Edits to a minibinder against an AraC family transcriptional regulator

The target was an AraC family transcriptional regulator, with this sequence: MPGSIDKAPRHDEATGWSSTAISYQRGEADPPHHHVEGQLLFATRGVMLVQTESDRWVIPPQRALWLPPLHIHSYHLLSQTDLRAIYFSSSLIAECTSFTKSQQVHVITATPLVKELIAGLFSEEYARPSQRKIALLLLEILSEAPPLTMALPMPNDERLFSAARSLLVNQRWEASLSELAFMSAMSERTFSRLFMKDTGFSFRTWKQRARICASLDLLANGVPIKQVAYQLGFSCPAAFTAAFRCILGATPRDYVP

The starting minibinder was: MGVLIEIIDRKGRRVLRLEFTSDGEVETYYYIKDKDGKPILKSSFIIDTETGKIRPNEETGVPVRKSHVKAALKVLLEFGYKKLVRRVLAS

Folding the sequences together gives this model.
């Protein structure tokens, strides 16, 4: 029956890339899969839980993620998400000789330049030779960024992961380490040790970063800065701004649409 | 040609899909999800990108709905297909 929607990625053999824009509801997921294309992916709004073979991350909006060719990955959408994806053939990636770390996951900020370059691969404003240069420039920009520096890491241990995910989904910013340890059937000492081992952060530091990640989605949806601070449990907007600047190196106003 | 756009409304029920084909066409689909999340195709048409002419998607057996055409043109404008929209409106 016609009417089925196939979400499988594809690239255009004539150009070596393809462009996809997909909206997802909260709670939707793409199951684990892989494909021959390298994939540049970002959300204009929405928070994604991305999982590869060995790692899980929460990716806030305004971050662009490179998923290498043939890497197994899956997504779970923690909020309604407007996703942009560019798929690159292996031959096109190979033409960017400076992208020597193309087999590693990369995360970059989706700067205004990066966003406009991606938009250029959707519109008819540019002829194919120009769009090809846009695609190659995106790969070059990726090659200049260190791999995987700007995401919120998630625990590998399944009990820790379940507790951390529950905190994010239910916005339990007041939850203590004791509460999460109890939910995980662990002592506080074991929880703290494994949480640091798996994520590289103490639970307290990780939670602050998680609140800032959640703020990016709220800002992307047009929530006023003052209200964002209140919803995330900051004592005042100044406290929110300070934490935001500390973690992201920019002000909340820089992320307002 | 190598572009896929699939937009869902804020309530997650109405899905608009545009596929640019290698033959210079845009295949368009409008779905409504039922209470179980199953997509039900309600409208489909094909745009010839060179001429702007619209024709029913005969393989689907669904009609072309006026509201779907308007929604598709709006999305095309949002993604920068101004010339294509002009060609469609001139047809």
């Amino acid at each position: 029956m016609p009417g089925s929607i196939d979400k499988a990625p594809r690239h255009d053999e004539a150009t070596g890339w393809s462009s996809t824009a997909i909206s997802y509801q909260r709670g939707e997921a793409d199951p684990p899969h892989h494909h021959v294309e390298g994939q540049l992916l970002f959300a204009t709004r929405g928070v994604m839980l991305v999982q590869t073979e060995s790692d899980r991350w929460v990716i806030p909006p305004q971050r662009a993620l490179w998923l290498p060719p043939l890497h197994i990955h899956s997504y779970h959408l923690l909020s309604q998400t407007d996703l942009r994806a560019i798929y690159f053939s292996s031959s096109l990636i190979a033409e960017c000789t400076s992208f020597t770390k193309s087999q590693q996951v990369h995360v970059i900020t989706a700067t205004p330049l990066v966003k406009e370059l991606i938009a250029g691969l959707f519109s008819e404003e540019y002829a194919r030779p120009s769009q090809r240069k846009i695609a190659l420039l995106l790969l070059e920009i990726l090659s200049e960024a260190p791999p995987l520096t700007m995401a919120l890491p998630m625990p590998n241990d399944e009990r820790l992961f379940s507790a951390a995910r529950s905190l994010l989904v239910n916005q339990r910013w007041e939850a203590s380490l004791s509460e999460l340890a109890f939910m995980s059937a662990m002592s506080e000492r074991t929880f703290s040790r494994l949480f640091m081992k798996d994520t590289g952060f103490s639970f307290r530091t990780w939670k602050q970063r998680a609140r800032i990640c959640a703020s990016l989605d709220l800002l992307a949806n047009g929530v006023p800065i003052k209200q964002v601070a209140y919803q995330l449990g900051f004592s005042c907007p100044a406290a929110f701004t300070a934490a935001f600047r500390c973690i992201l190196g920019a002000t909340p106003r820089d992320y307002v649409p | 040609m190598g572009v896929l756009i699939e937009i869902i409304d804020r309530k997650g029920r109405r899905v608009l899909r545009l596929e640019f084909t290698s033959d210079g066409e845009v295949e368009t689909y409008y779905y409504i999800k039922d209470k179980d999340g199953k997509p039900i195709l309600k409208s489909s048409f094909i745009i010839d990108t060179e001429t702007g002419k619209i024709r029913p998607n005969e393989e689907t057996g669904v009609p072309v709905r006026k509201s779907h055409v308007k929604a598709a043109l709006k999305v095309l404008l949002e993604f920068g297909y101004k010339k294509l929209v002009r060609r469609v409106l001139a047809s």

All structures and binding effects described here were computed, and none was measured.

The first design, L4Y/E6Q/R10W, scored below the starting binder and could not be placed reliably on the target. Binder L4 and E6, in the first strand, had made backbone hydrogen bonds with the target strand at S19, A21 and S23, while binder R10 sat in a loop near the like-charged target R45. No single edit can be blamed.

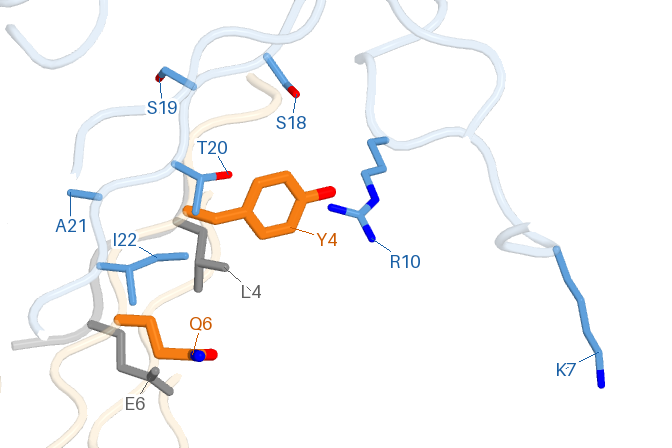
L4Y and E6Q near target S19, T20, A21 and I22, with old side chains gray, new ones orange and target residues blue. These views use one predicted model apiece and draw its polar contacts as dashes; the discussion ignores those that don't recur across predictions.

E6Q alone also scored below the start, with an uncertain placement. The glutamate had rested against target I22 while its backbone paired with A21 and S23. Glutamine has a similar shape without the charge, and these contacts do not explain the loss.

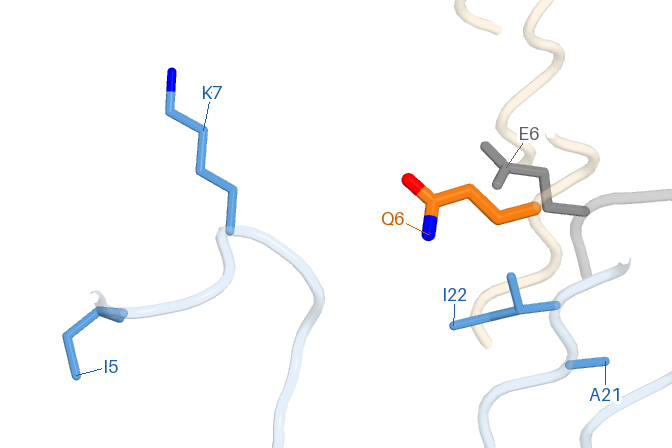
E6Q beside target A21 and I22.

R17E/E19I/K82N scored far below the start and had no dependable binding mode. In the binder's second strand, R17 had contacted target I5 and the backbone of D6, and E19 had formed a salt bridge with target R10. Binder K82 only grazed target E124. Reversing one charge and removing another may have cost those strand contacts.

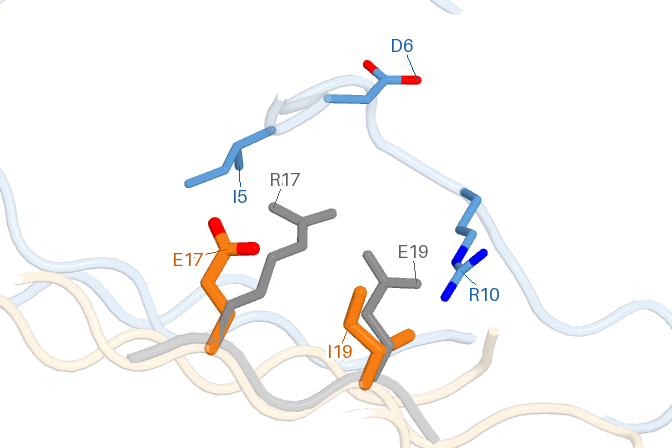
R17E and E19I laid onto the earlier pose, with target I5, D6 and R10.

I5L/R17E/F79W likewise fell far below the start, its position unresolved. Binder I5 and F79, the latter in the first helix, had both lain against target A21 and F122, with F79 also reaching R84. Tryptophan might crowd that patch, but I5 was reshaped and R17 reversed in the same design.

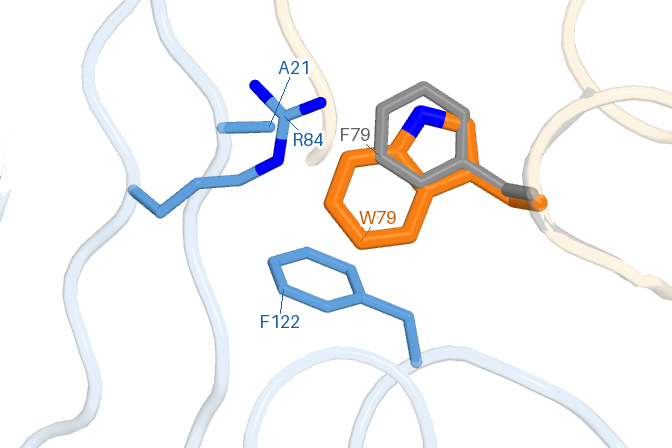
F79W laid onto the earlier pose, with target A21, R84 and F122.

Y81N scored above the start and became the running best. In the loop between the binder's helices, tyrosine had leaned on target F122, S123 and E124 and hydrogen-bonded to the F122 backbone. Asparagine kept that bond and the S123 contact and added a bond to the E124 backbone. The binder shifted: its F20 met target E124, and its G80 and K82 backbones bonded to S123 and E125, while contacts including the salt bridge from binder K33 to target E28 were lost. The smaller polar side chain probably let the loop settle closer.

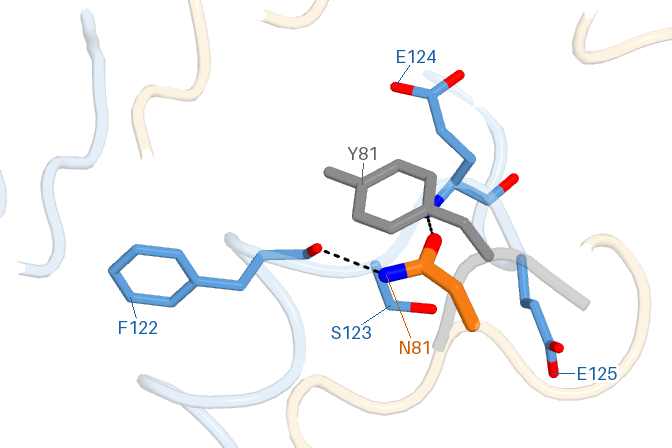
Y81N with target F122, S123, E124 and E125.

Made on that background, E6Y/R10D/E78Q scored far below the running best and gave no trustworthy complex. Binder E6 had paired with the target strand, the binder R10 backbone had bonded to target Q25, and E78 had brushed target R84. Aspartate might have been expected to suit the nearby target R45, but any benefit was hidden in this combination.

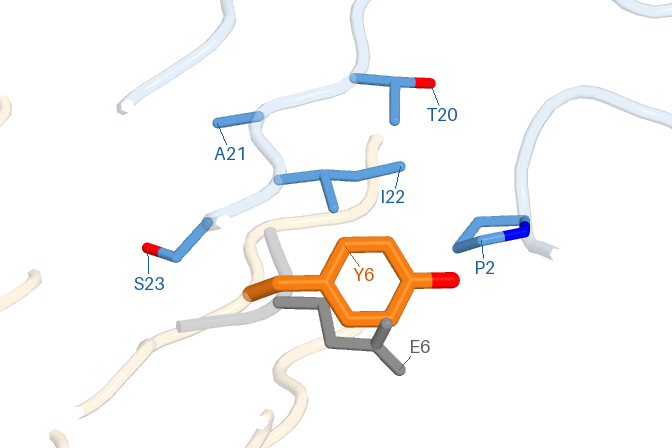
E6Y laid onto the earlier pose, with target T20, A21, I22 and S23.

E6K scored below the running best. The lysine lost the backbone bonds to target A21 and S23, keeping only slight contact with S23 and D82. Binder V3 now paired with target S19 and A21, and L4 replaced V3 against F122. The strand had apparently slipped by one residue into a less favorable register.

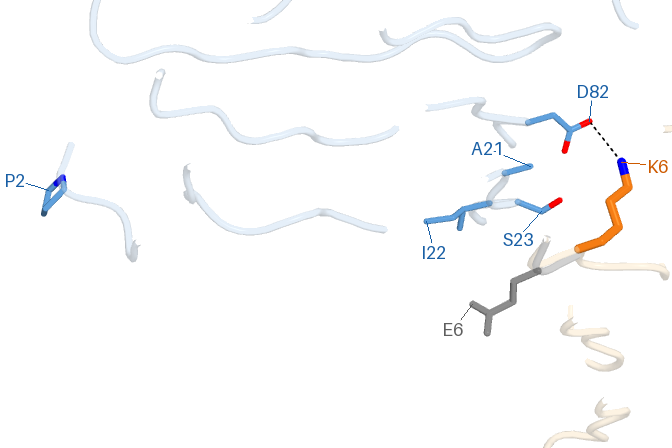
E6K with target A21, I22, S23 and D82.

With L84Q the design dropped far below the running best and could not be docked with confidence. This leucine, in the binder's second helix, had scarcely reached target E125, so its contacts do not explain the result. It may have mattered to the binder's own hydrophobic packing.

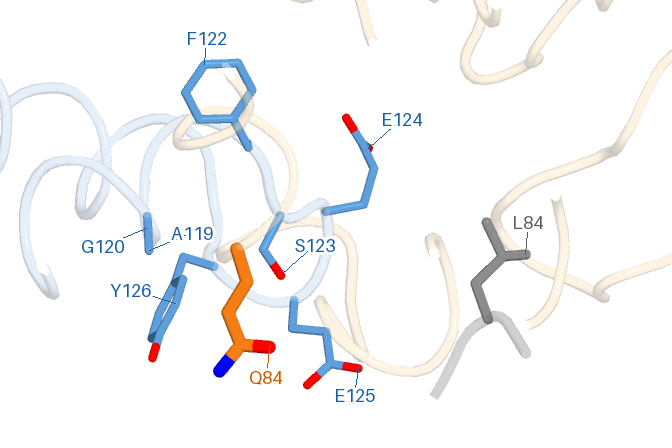
L84Q laid onto the earlier pose, with target F122 through Y126.

M1E also scored far below the running best, leaving the complex ill-defined. The binder's terminal methionine had only skimmed target D12. A carboxylate there could be repelled by the aspartate, though that is a guess.

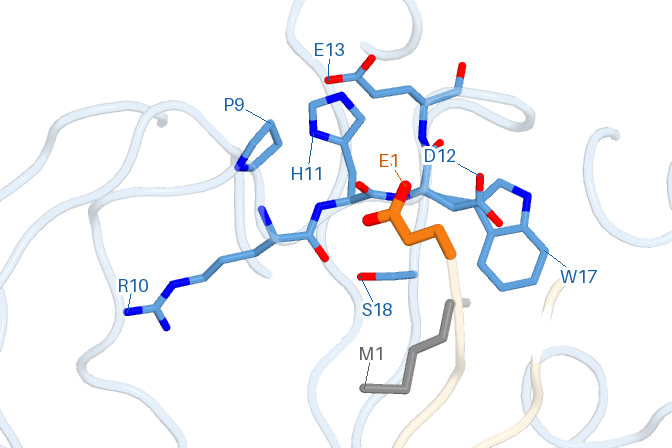
M1E laid onto the earlier pose, with target R10, H11, D12 and E13.

F20I came in far below the running best, again without a reliable placement. The ring, on the binder's second strand, had lain against target E124. A shorter, branched isoleucine may neither reach that surface nor support the binder's fold as well.

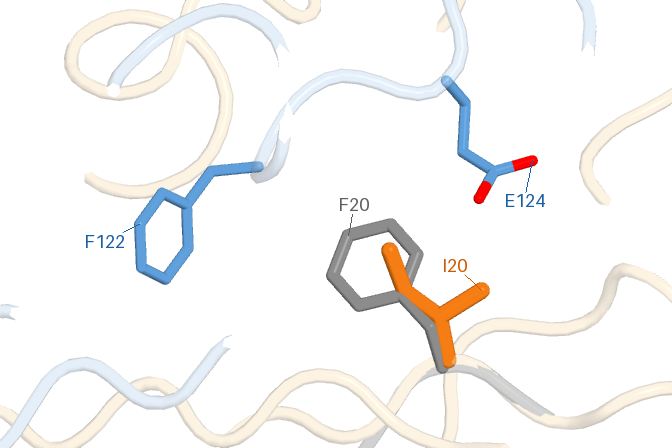
F20I laid onto the earlier pose, with target F122 and E124.

G2P/I5A/E6K scored far below the running best. Binder G2 had paired with target S19, whereas proline, which has no backbone NH, moved against F122. Binder A5 gave up the isoleucine's packing with target A21 and F122 and took over position 6's backbone bonds to A21 and S23, leaving K6 on the fringe of S23 and D82. Binder V3 also left F122. The register seems to have slipped again, now with less hydrophobic cover.

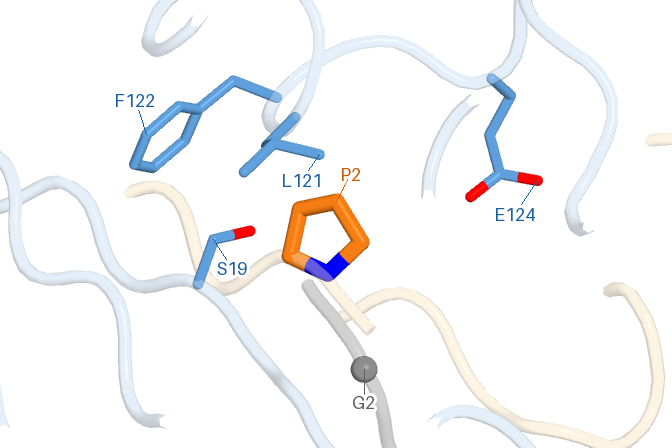
G2P, with the old binder laid onto the new pose, near target S19, L121, F122 and E124.

E6R scored below the running best. Arginine gained a salt bridge with target D82 and a hydrogen bond to S23, but the original backbone pairing went, and binder V3 and L4 shifted as they had with E6K. The ion pair apparently did not compensate for the altered register.

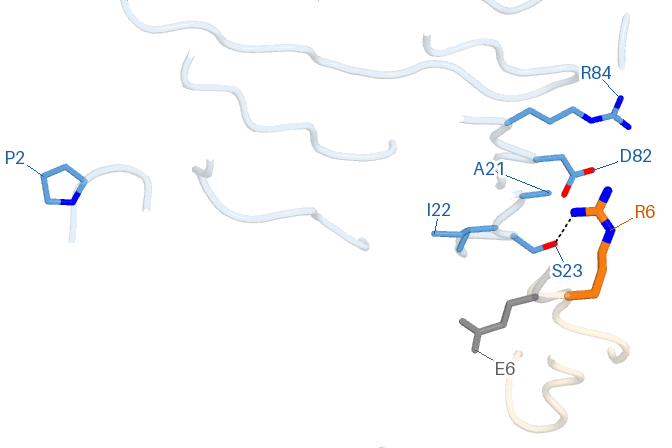
E6R with target A21, S23, D82 and R84.

N81S/K82L/L84I finished far below the running best, with no convincing bound arrangement. Binder N81 had bonded to the backbones of target F122 and E124, the K82 backbone had bonded to E125, and L84 lay at the margin of E125. Serine may be too short to replace the amide, and leucine removes a positive charge beside acidic residues, but the effects cannot be separated.

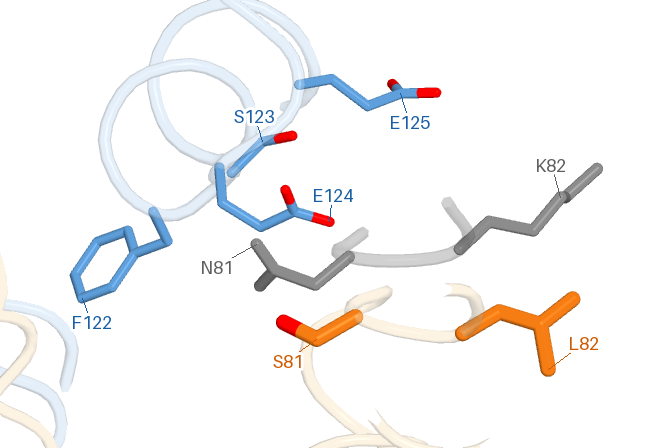
N81S and K82L with target F122, S123, E124 and E125.

G80R scored above the running best and was carried forward. The glycine, in the loop between the binder's helices, had offered only a backbone hydrogen bond to target S123. Arginine kept it and reached target E116 to form a salt bridge, the likely source of the gain.

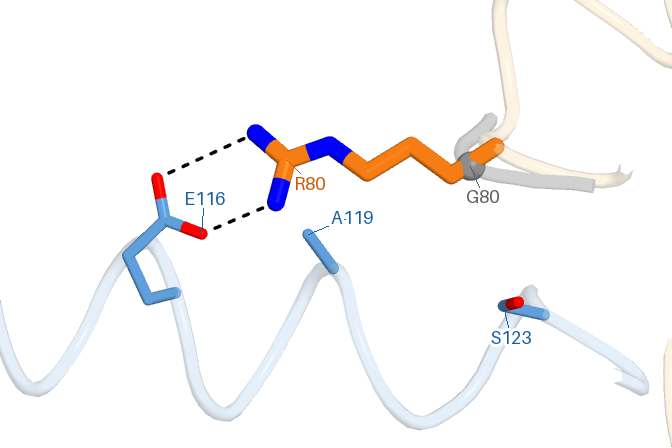
G80R with target E116, A119 and S123.

G2N/L4R/E6K scored above the G80R design and replaced it as the running best. Binder N2 kept the pairing with target S19, nestled against D12 and W17, and hydrogen-bonded to T15 and the W17 backbone. Binder R4 traded leucine's contact with target T20 for a bond to the target R10 backbone, and binder I8 lost its packing against S23. Positions 4 and 6 both retained their strand pairing. Since E6K alone had slipped, the new contacts may have held the register, though no edit was isolated on this background.

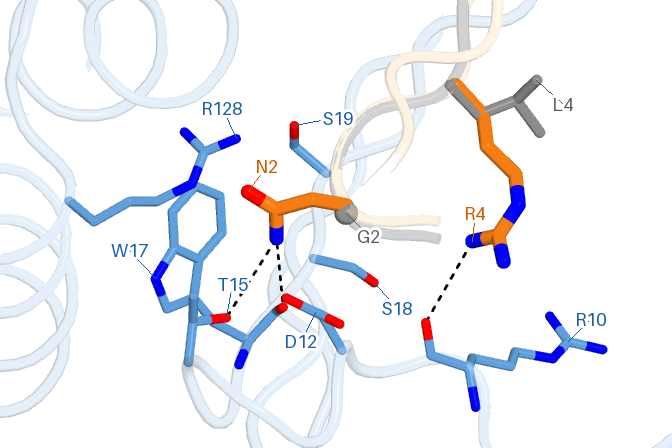
L4R and G2N with target R10, D12, T15, W17 and S19.

F79D scored far below the running best, and its placement became uncertain. The phenylalanine had covered target A21, R84 and F122. Aspartate could in principle pair with R84, but putting a small charged group on this largely hydrophobic patch probably cost much more.

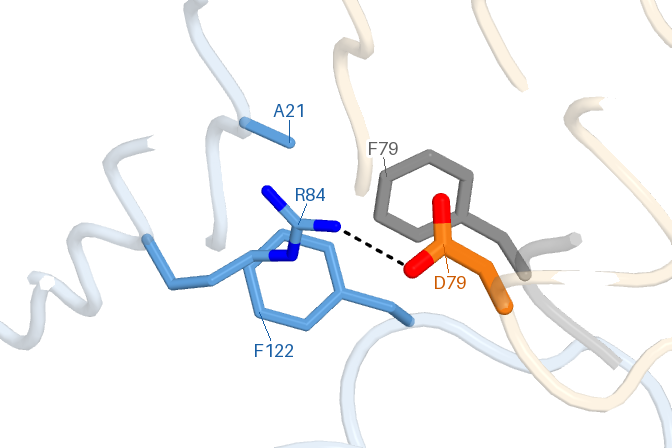
F79D laid onto the earlier pose, with target A21, R84 and F122.

N2K/I8S/I40V scored above the running best and was kept. Binder K2 gave up asparagine's hydrogen bonds to target T15 and W17, but lay along D12, T15 and W17, stayed paired with S19, and added a salt bridge to E124 and a hydrogen bond to Q131. Binder S8 retained the backbone bond to target S23, and position 40, in the fourth strand, had no stable target contact before or after. Binder D9 gained a bond to target Q25, and S22 to D12 and R128. The lysine is a plausible contributor, but it was not tested alone.

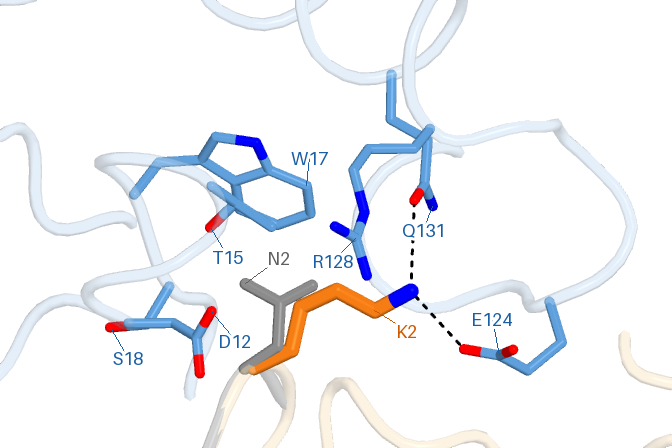
N2K with target D12, T15, W17, E124 and Q131.

That design was the best overall, scoring far above the start with a confidently predicted interface. It carried G2K/L4R/E6K/I8S/I40V/G80R/Y81N: MKVRIKISDRKGRRVLRLEFTSDGEVETYYYIKDKDGKPVLKSSFIIDTETGKIRPNEETGVPVRKSHVKAALKVLLEFRNKKLVRRVLAS

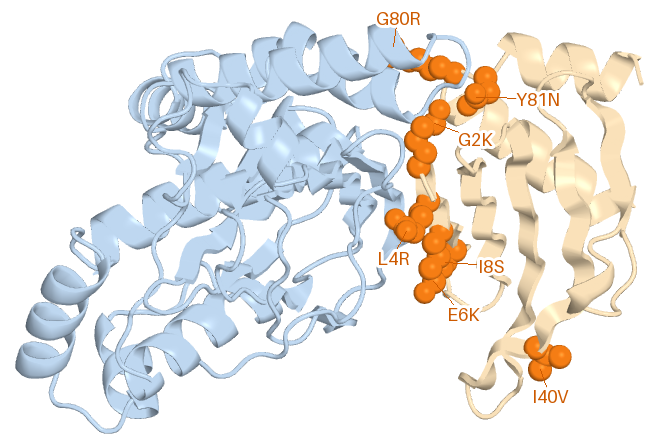
The final complex, with the target pale blue, the binder pale orange and side chains that differ from the start as orange spheres.

For this target, the predictions favor a binder strand whose positions 2, 4 and 6 pair in register with target S19, A21 and S23. Hydrophobic binder V3, I5 and F79 cover the patch around target F122, and the aromatic F20 lies against target E124. The loop between the binder's helices does well with arginine at 80, reaching target E116, and asparagine at 81, bonding to the backbone of target F122 and E124. Long basic side chains at binder positions 2 and 4 fitted too, although they arrived alongside other edits.

The predictions disfavor acidic residues at binder positions 1 and 79, isoleucine at 20 and glutamine at 84, and both designs with R17E fared badly. Every lone substitution of binder E6 scored lower, and lysine was accommodated there only in a design that also changed positions 2 and 4 and kept the strand in register.